Side-chain swaps in a nanobody against a STAS/SEC14 domain protein

The target was a STAS/SEC14 domain-containing protein from Pseudodesulfovibrio sp. zrk46.

Target sequence: MAVSINFIDKGTYVIAEPDGTISSHEEMTAYAKDIIRGAARLDRKKVLIRGQNITMQLSAYDTIAFAETMDEISLALGGYRIAVVTAEQSAKSRSMIETALVNRSVEYRVCTSEECALGWLRLD

Starting nanobody, numbered sequentially along the chain: QVQLVESGGGVVQTGDSLMLSCTVSGHTSRTLDLGWFRQTPRKQREFVAAIQLIIDDEIYGNSVKGRFTVSRDNAKNMVYLRMNSLKPEDTAVYFCAVSTKPGGSVRNPDDYDYWGQGTQVTVSS

Computed backbone of the complex, before any changes:
């Protein structure tokens, strides 16, 4: 597994702390499913992902593989509300994922602060 | 267009094991969760166990965790519930169910679209 994830149950939401590198669309799908597996086992529908220790090494120009990956990931994320905290320099690269998931009706937000993420998770 | 038929219920003694089967027939465009619930005459349906197909994971109710195992055989369109160390409190009608809608709770019976008719399990003292 290229990514390890620590989960912290906050009672009304769960914090996920992934660490590692995602270097394929298969790894991205597995990562998304691991996030949801942890949330589902804790019976939580709101997830704050501390994404600052995740490195993404995916080609954005393989648009067919990306779209298929987002289709599959969106099924796993259905019914969850998710905020990802990322470093400012990574926000633009992560916004392509946000756009793709929001276009698939996933409640997903990229934030550069935990305050943004907590606000998003409370507004439902 | 999904039909569910449970089998394998019966009368057993405390401490016995029993395996329930659920035949899932018909076709839907997407099955997301395969659940087992149980009900006694004066209570609401209680969540027992489920398989979440999209993420390939199993969830158990607290009263059965460690004693029951849910599984499936996709080639035969079968869902199983293996029940070990049965107690009189496990006496109930057991139902299998299918959810086709994303966003539901696997533990909430209201989020399941298709239900079997149920099979009785009775555990004697």
């Amino acid at each position: 597994m290229a990514v390890s994830i620590n989960f912290i149950d906050k009672g009304t939401y769960v914090i996920a702390e992934p660490d590692g590198t995602i270097s394929s669309h298969e790894e991205m799908t597995a990562y998304a499913k691991d996030i949801i597996r942890g949330a589902a086992r804790l019976d939580r529908k709101k997830v704050l992902i501390r994404g600052q220790n995740i490195t993404m090494q995916l080609s954005a120009y393989d648009t067919i593989a990306f779209a298929e990956t987002m289709d599959e990931i969106s099924l796993a994320l259905g019914g969850y509300r998710i905020a990802v905290v990322t470093a400012e320099q990574s926000a633009k690269s992560r916004s392509m994922i946000e756009t793709a998931l929001v276009n698939r009706s996933v409640e997903y937000r990229v934030c550069t602060s935990e305050e943004c993420a907590l606000g998003w998770l409370r507004l439902d | 267009q999904v039909q569910l038929v449970e089998s394998g219920g019966g009368v057993v003694q405390t401490g016995d094991s029993l395996m329930l089967s659920c035949t899932v027939s018909g076709h839907t465009s997407r099955t997301l969760d395969l659940g087992w619930f149980r009900q006694t005459p004066r209570k609401q349906r209680e969540f027992v166990a489920a398989i979440q197909l999209i993420i390939d994971d199993e969830i158990y109710g607290n009263s059965v965790k460690g004693r029951f195992t849910v599984s499936r055989d996709n080639a035969k369109n079968m869902v199983y519930l293996r029940m070990n160390s049965l107690k009189p409190e496990d006496t109930a009608v057991y139902f299998c169910a299918v959810s086709t809608k994303p966003g539901g709770s696997v533990r909430n019976p209201d989020d399941y679209d298709y239900w079997g008719q149920g099979t009785q399990v009775t555990v004697s003292s």

All structures and binding effects here came from computation, not measurement.

The first round made the swap R30L in CDR1, and predicted binding became far looser. Binder R30 had rested against target L75. Leucine might seem a natural partner for another leucine, but the variant could not be placed reliably on the target. Arginine's reach or charge may have mattered, though that contact hardly explained so large a loss.

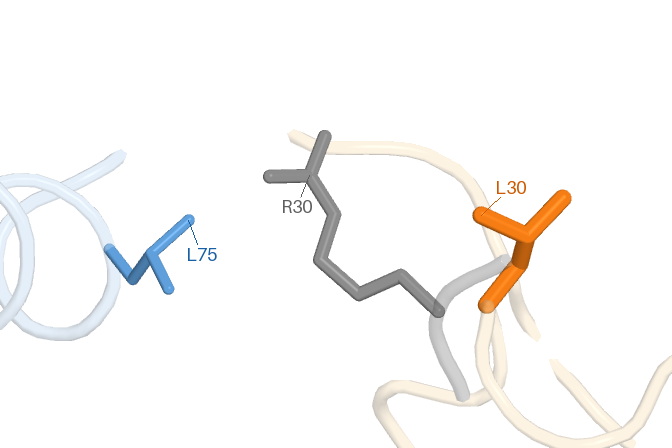
R30L overlaid on the earlier pose near target L75, with the old side chain in gray, the new one in orange and the target in blue. Here and below, any dashes link polar atoms that lie close in one sampled model; only those that persist from model to model count as bonds in the text.

With S105R/R107W in CDR3, binding was expected to be much poorer than for the starting design. Binder S105 had only grazed target D43 and K45, whereas R107 had formed a salt bridge with target D43 and a hydrogen bond to the backbone of A40. No convincing complex emerged. Tryptophan cannot supply that charge pair, and an arginine at 105 might have been repelled by target K45, so either swap could have contributed.

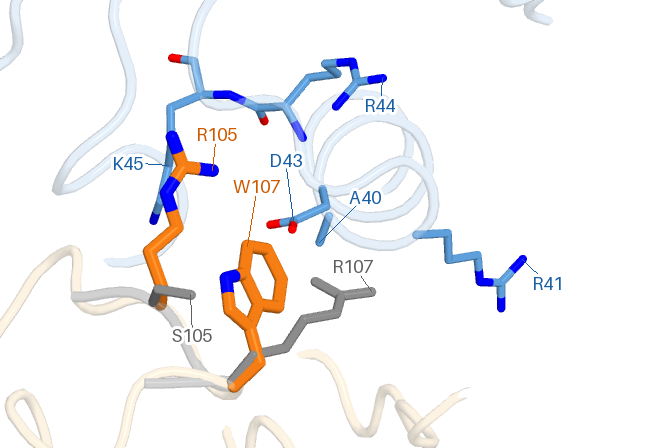
S105R/R107W on the earlier pose, with target A40, R41, D43, R44 and K45.

The I59F/G103A variant was assessed next, and was predicted to bind far less strongly than the start. In CDR2, I59 had lain against target R41, while G103 in CDR3 had shared a main-chain hydrogen bond with target G78. Both swaps added bulk at points of contact, which may be why no dependable pose remained.

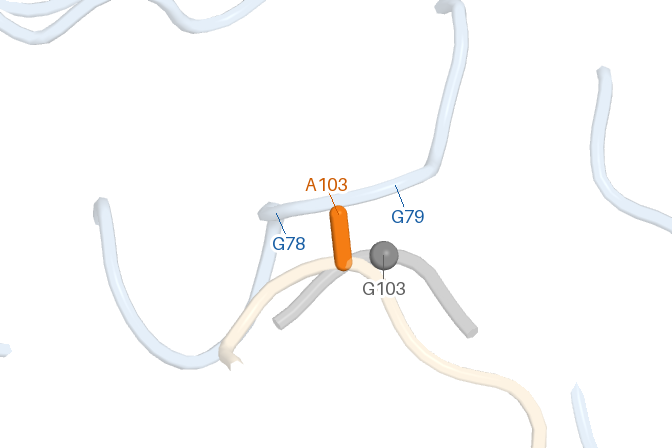
G103A beside target G78 and G79.

In the same starting binder, R30S sharply reduced computed binding. Serine is probably too short to reach target L75 as arginine had, and the nanobody's placement became uncertain. Neither a hydrophobic nor a small polar side chain had stood in for R30 in this background.

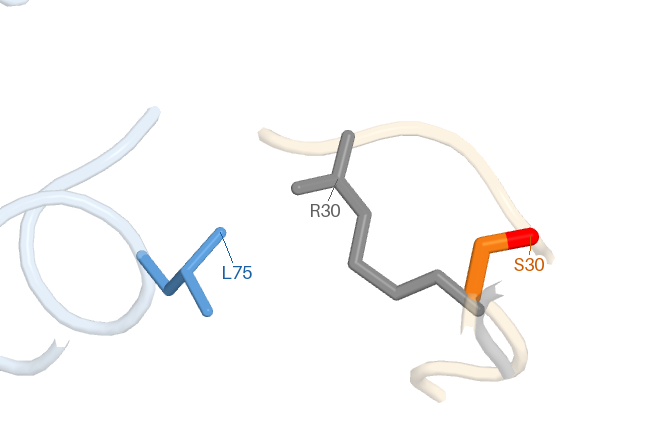
R30S on the earlier pose, next to target L75.

As for P102G in CDR3, the modelled binder held the target far more tightly. The proline had brushed target G78 and the glycine merely brushed L75, but over in CDR2, I54 gained packing against target E72. The benefit therefore looked indirect: removing the proline ring frees the backbone, and may have let the loop and its neighbours settle better. This variant became the current lead.

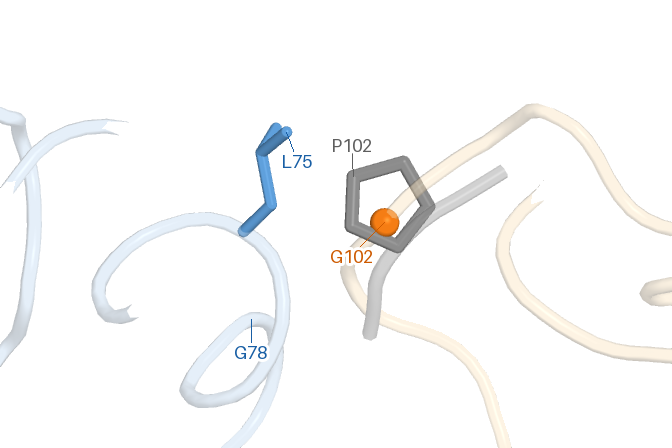
P102G with target L75 and G78.

When I59Y was added to that lead, the prediction was for much poorer binding. Binder I59 had packed against target R41, and with tyrosine there was no trustworthy pose. This time an aromatic ring at 59 was tested alone, suggesting that the space beside the target helix suited a smaller, aliphatic side chain.

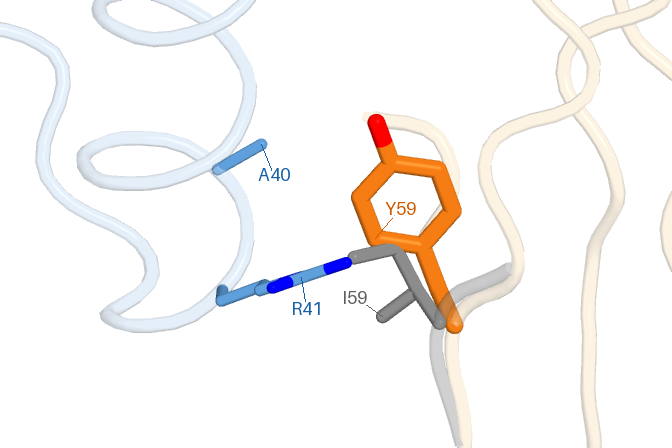
I59Y on the earlier pose, beside target A40 and R41.

The next round assessed G102M, which was computed to bind far less strongly than the current lead. Glycine had scarcely touched target L75, so there was little direct contact to lose, yet the methionine variant found no settled position. That pointed to the conformation of CDR3, or the room available to it.

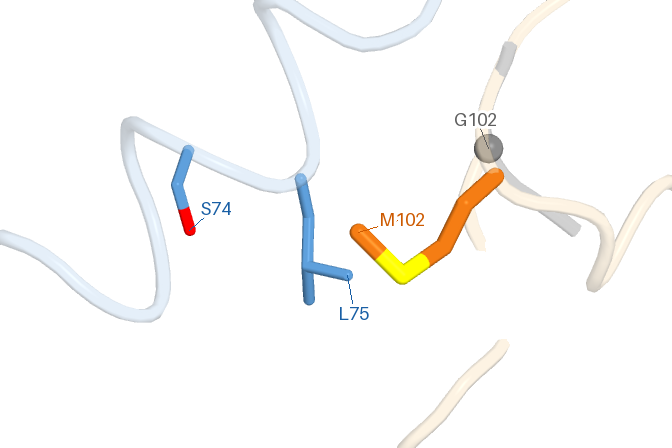
G102M on the earlier pose, near target S74 and L75.

In CDR2, I54R greatly reduced predicted binding. Binder I54 had nestled against target E72, L75 and A76, with a backbone hydrogen bond to K33. An arginine could in principle pair with E72, but no reliable complex was obtained. A long, charged side chain was probably a poor match for this largely nonpolar patch of helix.

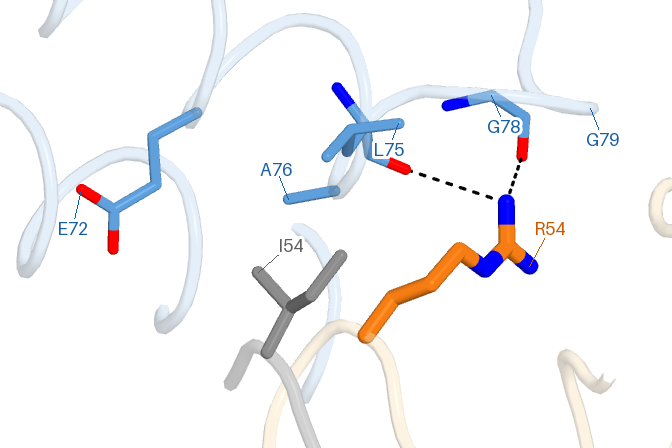
I54R among target E72, L75, A76, G78 and G79.

For R30G/G104A, the model indicated tighter binding. Binder R30 no longer had a steady target contact in the current lead, nor did the glycine replacing it, which may explain why arginine could now be spared. In CDR3, G104 had made a backbone hydrogen bond to target K45. Alanine instead packed against target K45, G79 and Y80 and formed a main-chain hydrogen bond with G78, while binder I54 lost its packing on target L75. The contacts made alanine the likelier source of the gain, but the swaps were not tested separately. Both were carried forward with P102G as the current lead.

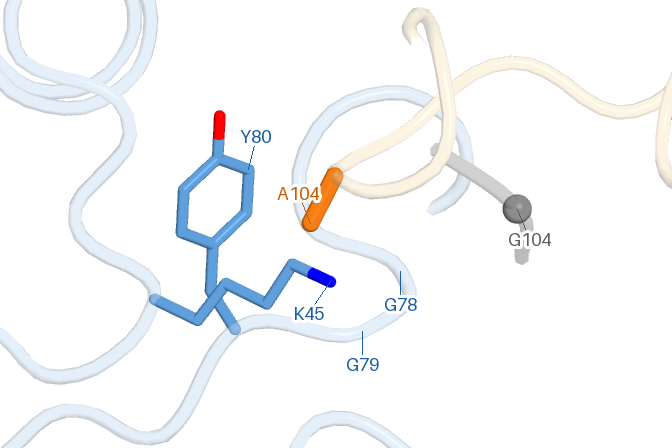
G104A with target K45, G78, G79 and Y80, the old binder overlaid on the new pose.

If G103D was then made, binding was expected to be much poorer. Binder G103 lay in light contact with target L75, A76, G78 and Y80, and the aspartate variant could not be positioned with confidence. A carboxylate would find little to compensate it on that surface, and any side chain might have disturbed a turn that relied on glycine.

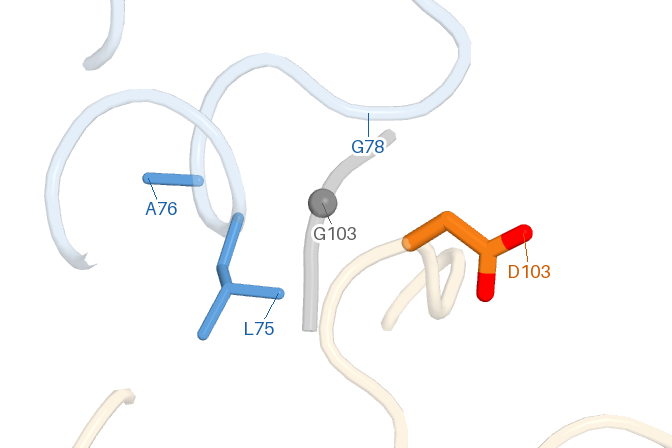
G103D on the earlier pose, with target L75, A76 and G78.

Assessed against the current lead, D57N/A104G was predicted to bind less strongly. In CDR2, asparagine kept the packing of D57 against target R37, but the salt bridge to target R41 became a hydrogen bond. Glycine at 104 kept the main-chain bond to target G78 and gave up the packing on K45, G79 and Y80. Binder I54 regained target L75, evidently without making up the difference. Losing the charge, the methyl group or both could have been responsible.

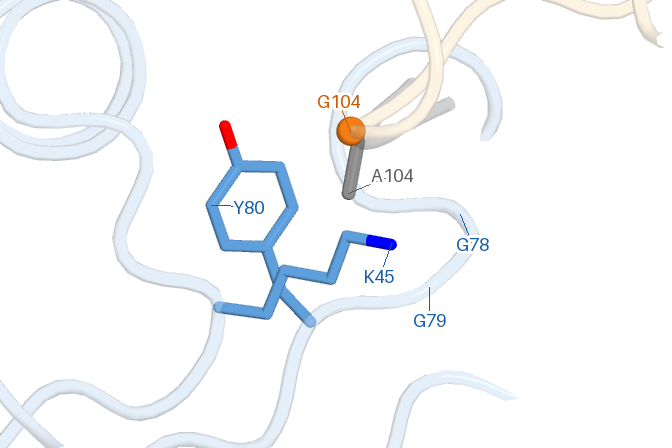
A104G beside target K45, G78, G79 and Y80.

In this binder, G102R reduced modelled binding. Where glycine had only skimmed target L75, arginine packed against target L75, G78 and S105 and hydrogen-bonded to the target backbone at S74, R104 and S105. Elsewhere, binder I54 picked up target L75, binder R107 bonded to the backbone of target R41, and binder A104 gained a backbone hydrogen bond to target K45. However, A104 lost its packing on K45 and its main-chain bond to target G78, and L32 in CDR1 came off target L75. The new contacts seemed to be worth less than the arrangement they displaced.

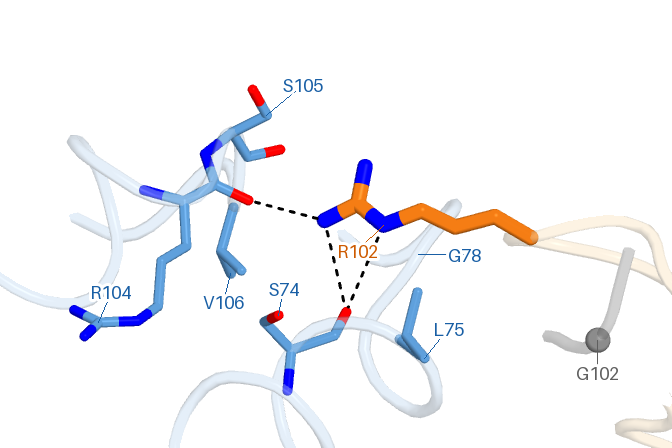
G102R with target S74, L75, G78, R104, S105 and V106, the old binder overlaid on the new pose.

With G103Y/A104Y, the computed hold on the target was far looser. Binder G103 had sat lightly against target L75, A76, G78 and Y80, and A104 had fitted against K45, G79 and Y80. No credible pose survived, plausibly because adjacent aromatic rings could not fit where the main chains approached so closely.

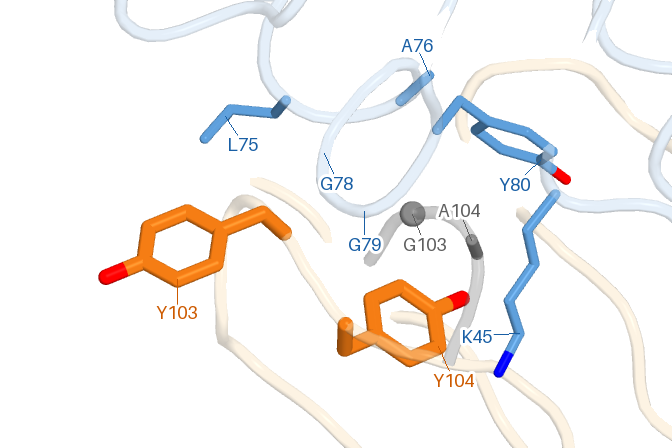
G103Y/A104Y on the earlier pose, with target K45, L75, A76, G78, G79 and Y80.

Once I59L/R107F was introduced into the current lead, predicted binding was poorer. Leucine packed against target A40 and R41 as isoleucine had. Phenylalanine lay against target A40 and D43, but lacked the arginine's salt bridge to D43 and its hydrogen bond to the A40 backbone. Those polar losses were the more obvious explanation, although a cost from leucine could not be excluded.

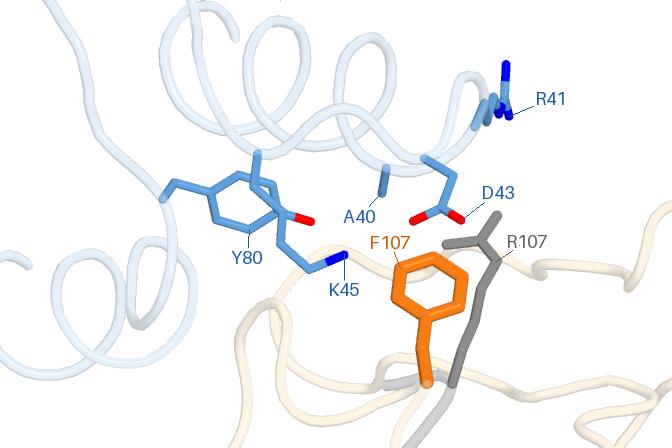
R107F with target A40, R41, D43, K45 and Y80.

Another round examined I54H/G103M, and this variant was expected to bind far less strongly. Binder I54 had packed against target E72 and A76, and G103 had just reached the surface around target G78. The variant had no well-defined placement. Histidine put a polar ring at an aliphatic contact and methionine added bulk to CDR3, both at positions that had already been sensitive to single swaps.

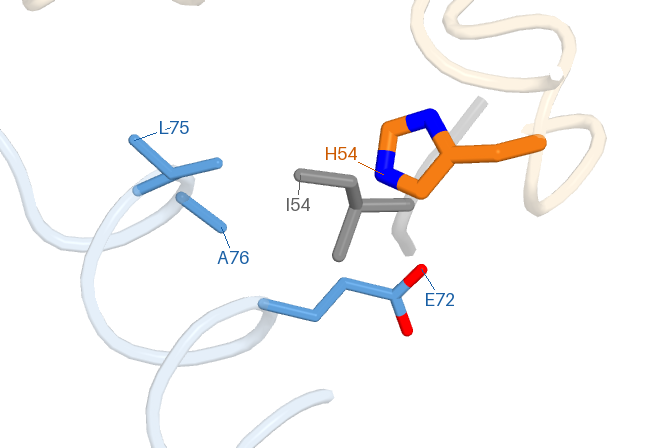
I54H on the earlier pose, near target E72, L75 and A76.

Within CDR2, Q52L/D57H cut computed binding severely. Binder Q52 had made only glancing contact with target A40, while D57 had lain against target R37 and paired with R41. The model gave no assured pose. Removing an acid from beside those arginines was a plausible cause, but glutamine might also have helped to shape the binder's loop.

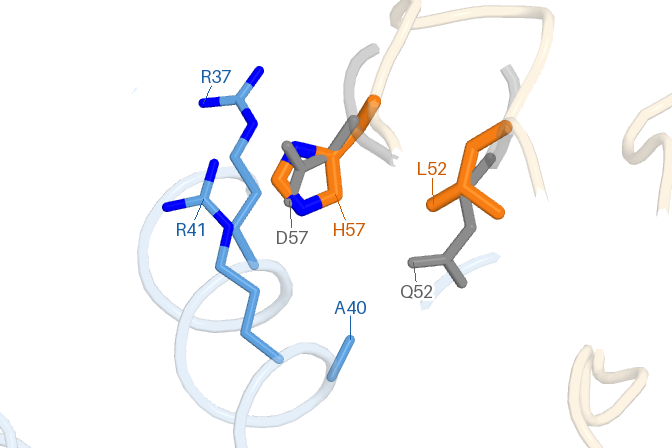
Q52L/D57H on the earlier pose, with target R37, A40 and R41.

As for G102P, which restored the original proline, predicted binding was looser than for the current lead. In place of glycine's faint contact with target L75, proline packed against G78. Binder G103 gained backbone hydrogen bonds with target K45 and G78, and I54 regained target L75. Meanwhile binder A104 lost its packing on K45 and its bond with G78, and binder L32 lost L75. Arginine at 102 had brought the same losses, supporting the idea that glycine there let A104 seat against the target.

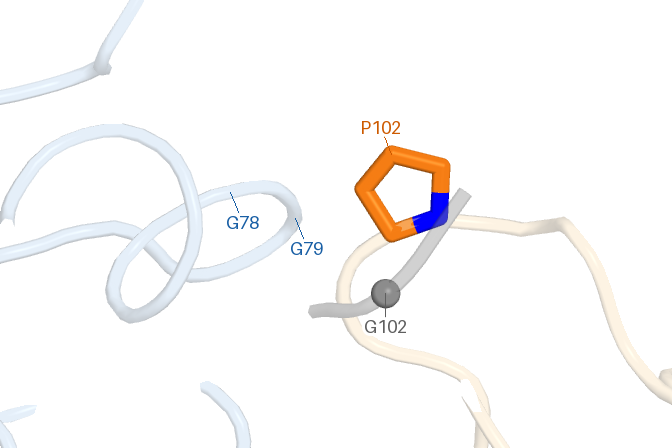
G102P beside target G78 and G79.

The best design overall was therefore R30G/P102G/G104A, predicted to bind far better than the starting nanobody and with a confidently modelled interface.

Final sequence: QVQLVESGGGVVQTGDSLMLSCTVSGHTSGTLDLGWFRQTPRKQREFVAAIQLIIDDEIYGNSVKGRFTVSRDNAKNMVYLRMNSLKPEDTAVYFCAVSTKGGASVRNPDDYDYWGQGTQVTVSS

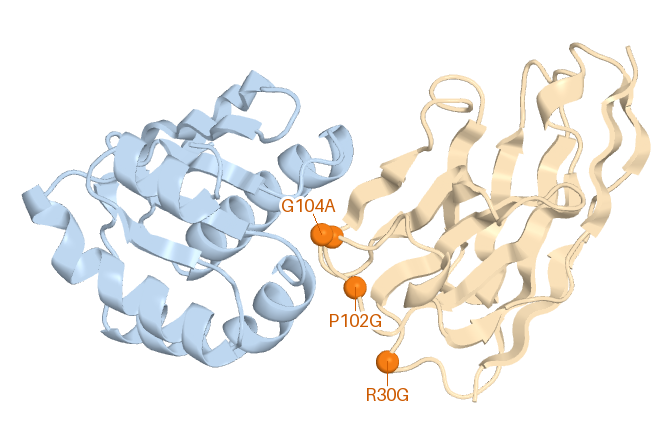
The whole final complex, with the target in pale blue, the binder in pale orange and the side chains that differ from the start as orange spheres.

Taken together, the predictions favored a binder that laid aliphatic CDR2 side chains against the target's helices: I54 on target E72 and A76, I55 on K33, I36 and R37, and I59 on A40 and R41. Backbone hydrogen bonds to target K33 and R37 accompanied this packing, and binder L32 covered target L75, although neither L32 nor I55 was varied. They also favored complementary charges, with an acid at binder 57 facing target R41 and an arginine at 107 reaching target D43 and the A40 backbone. The evidence for both charges came from paired swaps.

In CDR3, the predictions favored small residues: glycine at 102 and 103, and alanine at 104, tucked against target K45, G79 and Y80 with its main chain bonded to G78. Glycine at binder 30 was accepted alongside G104A once R30 had left the interface, though replacing that arginine earlier had been costly. The changes to avoid were aromatic rings at 59, charged or polar replacements for I54, loss of either salt bridge, and bulk or rigidity across 102 to 104, even where a larger side chain made new contacts of its own.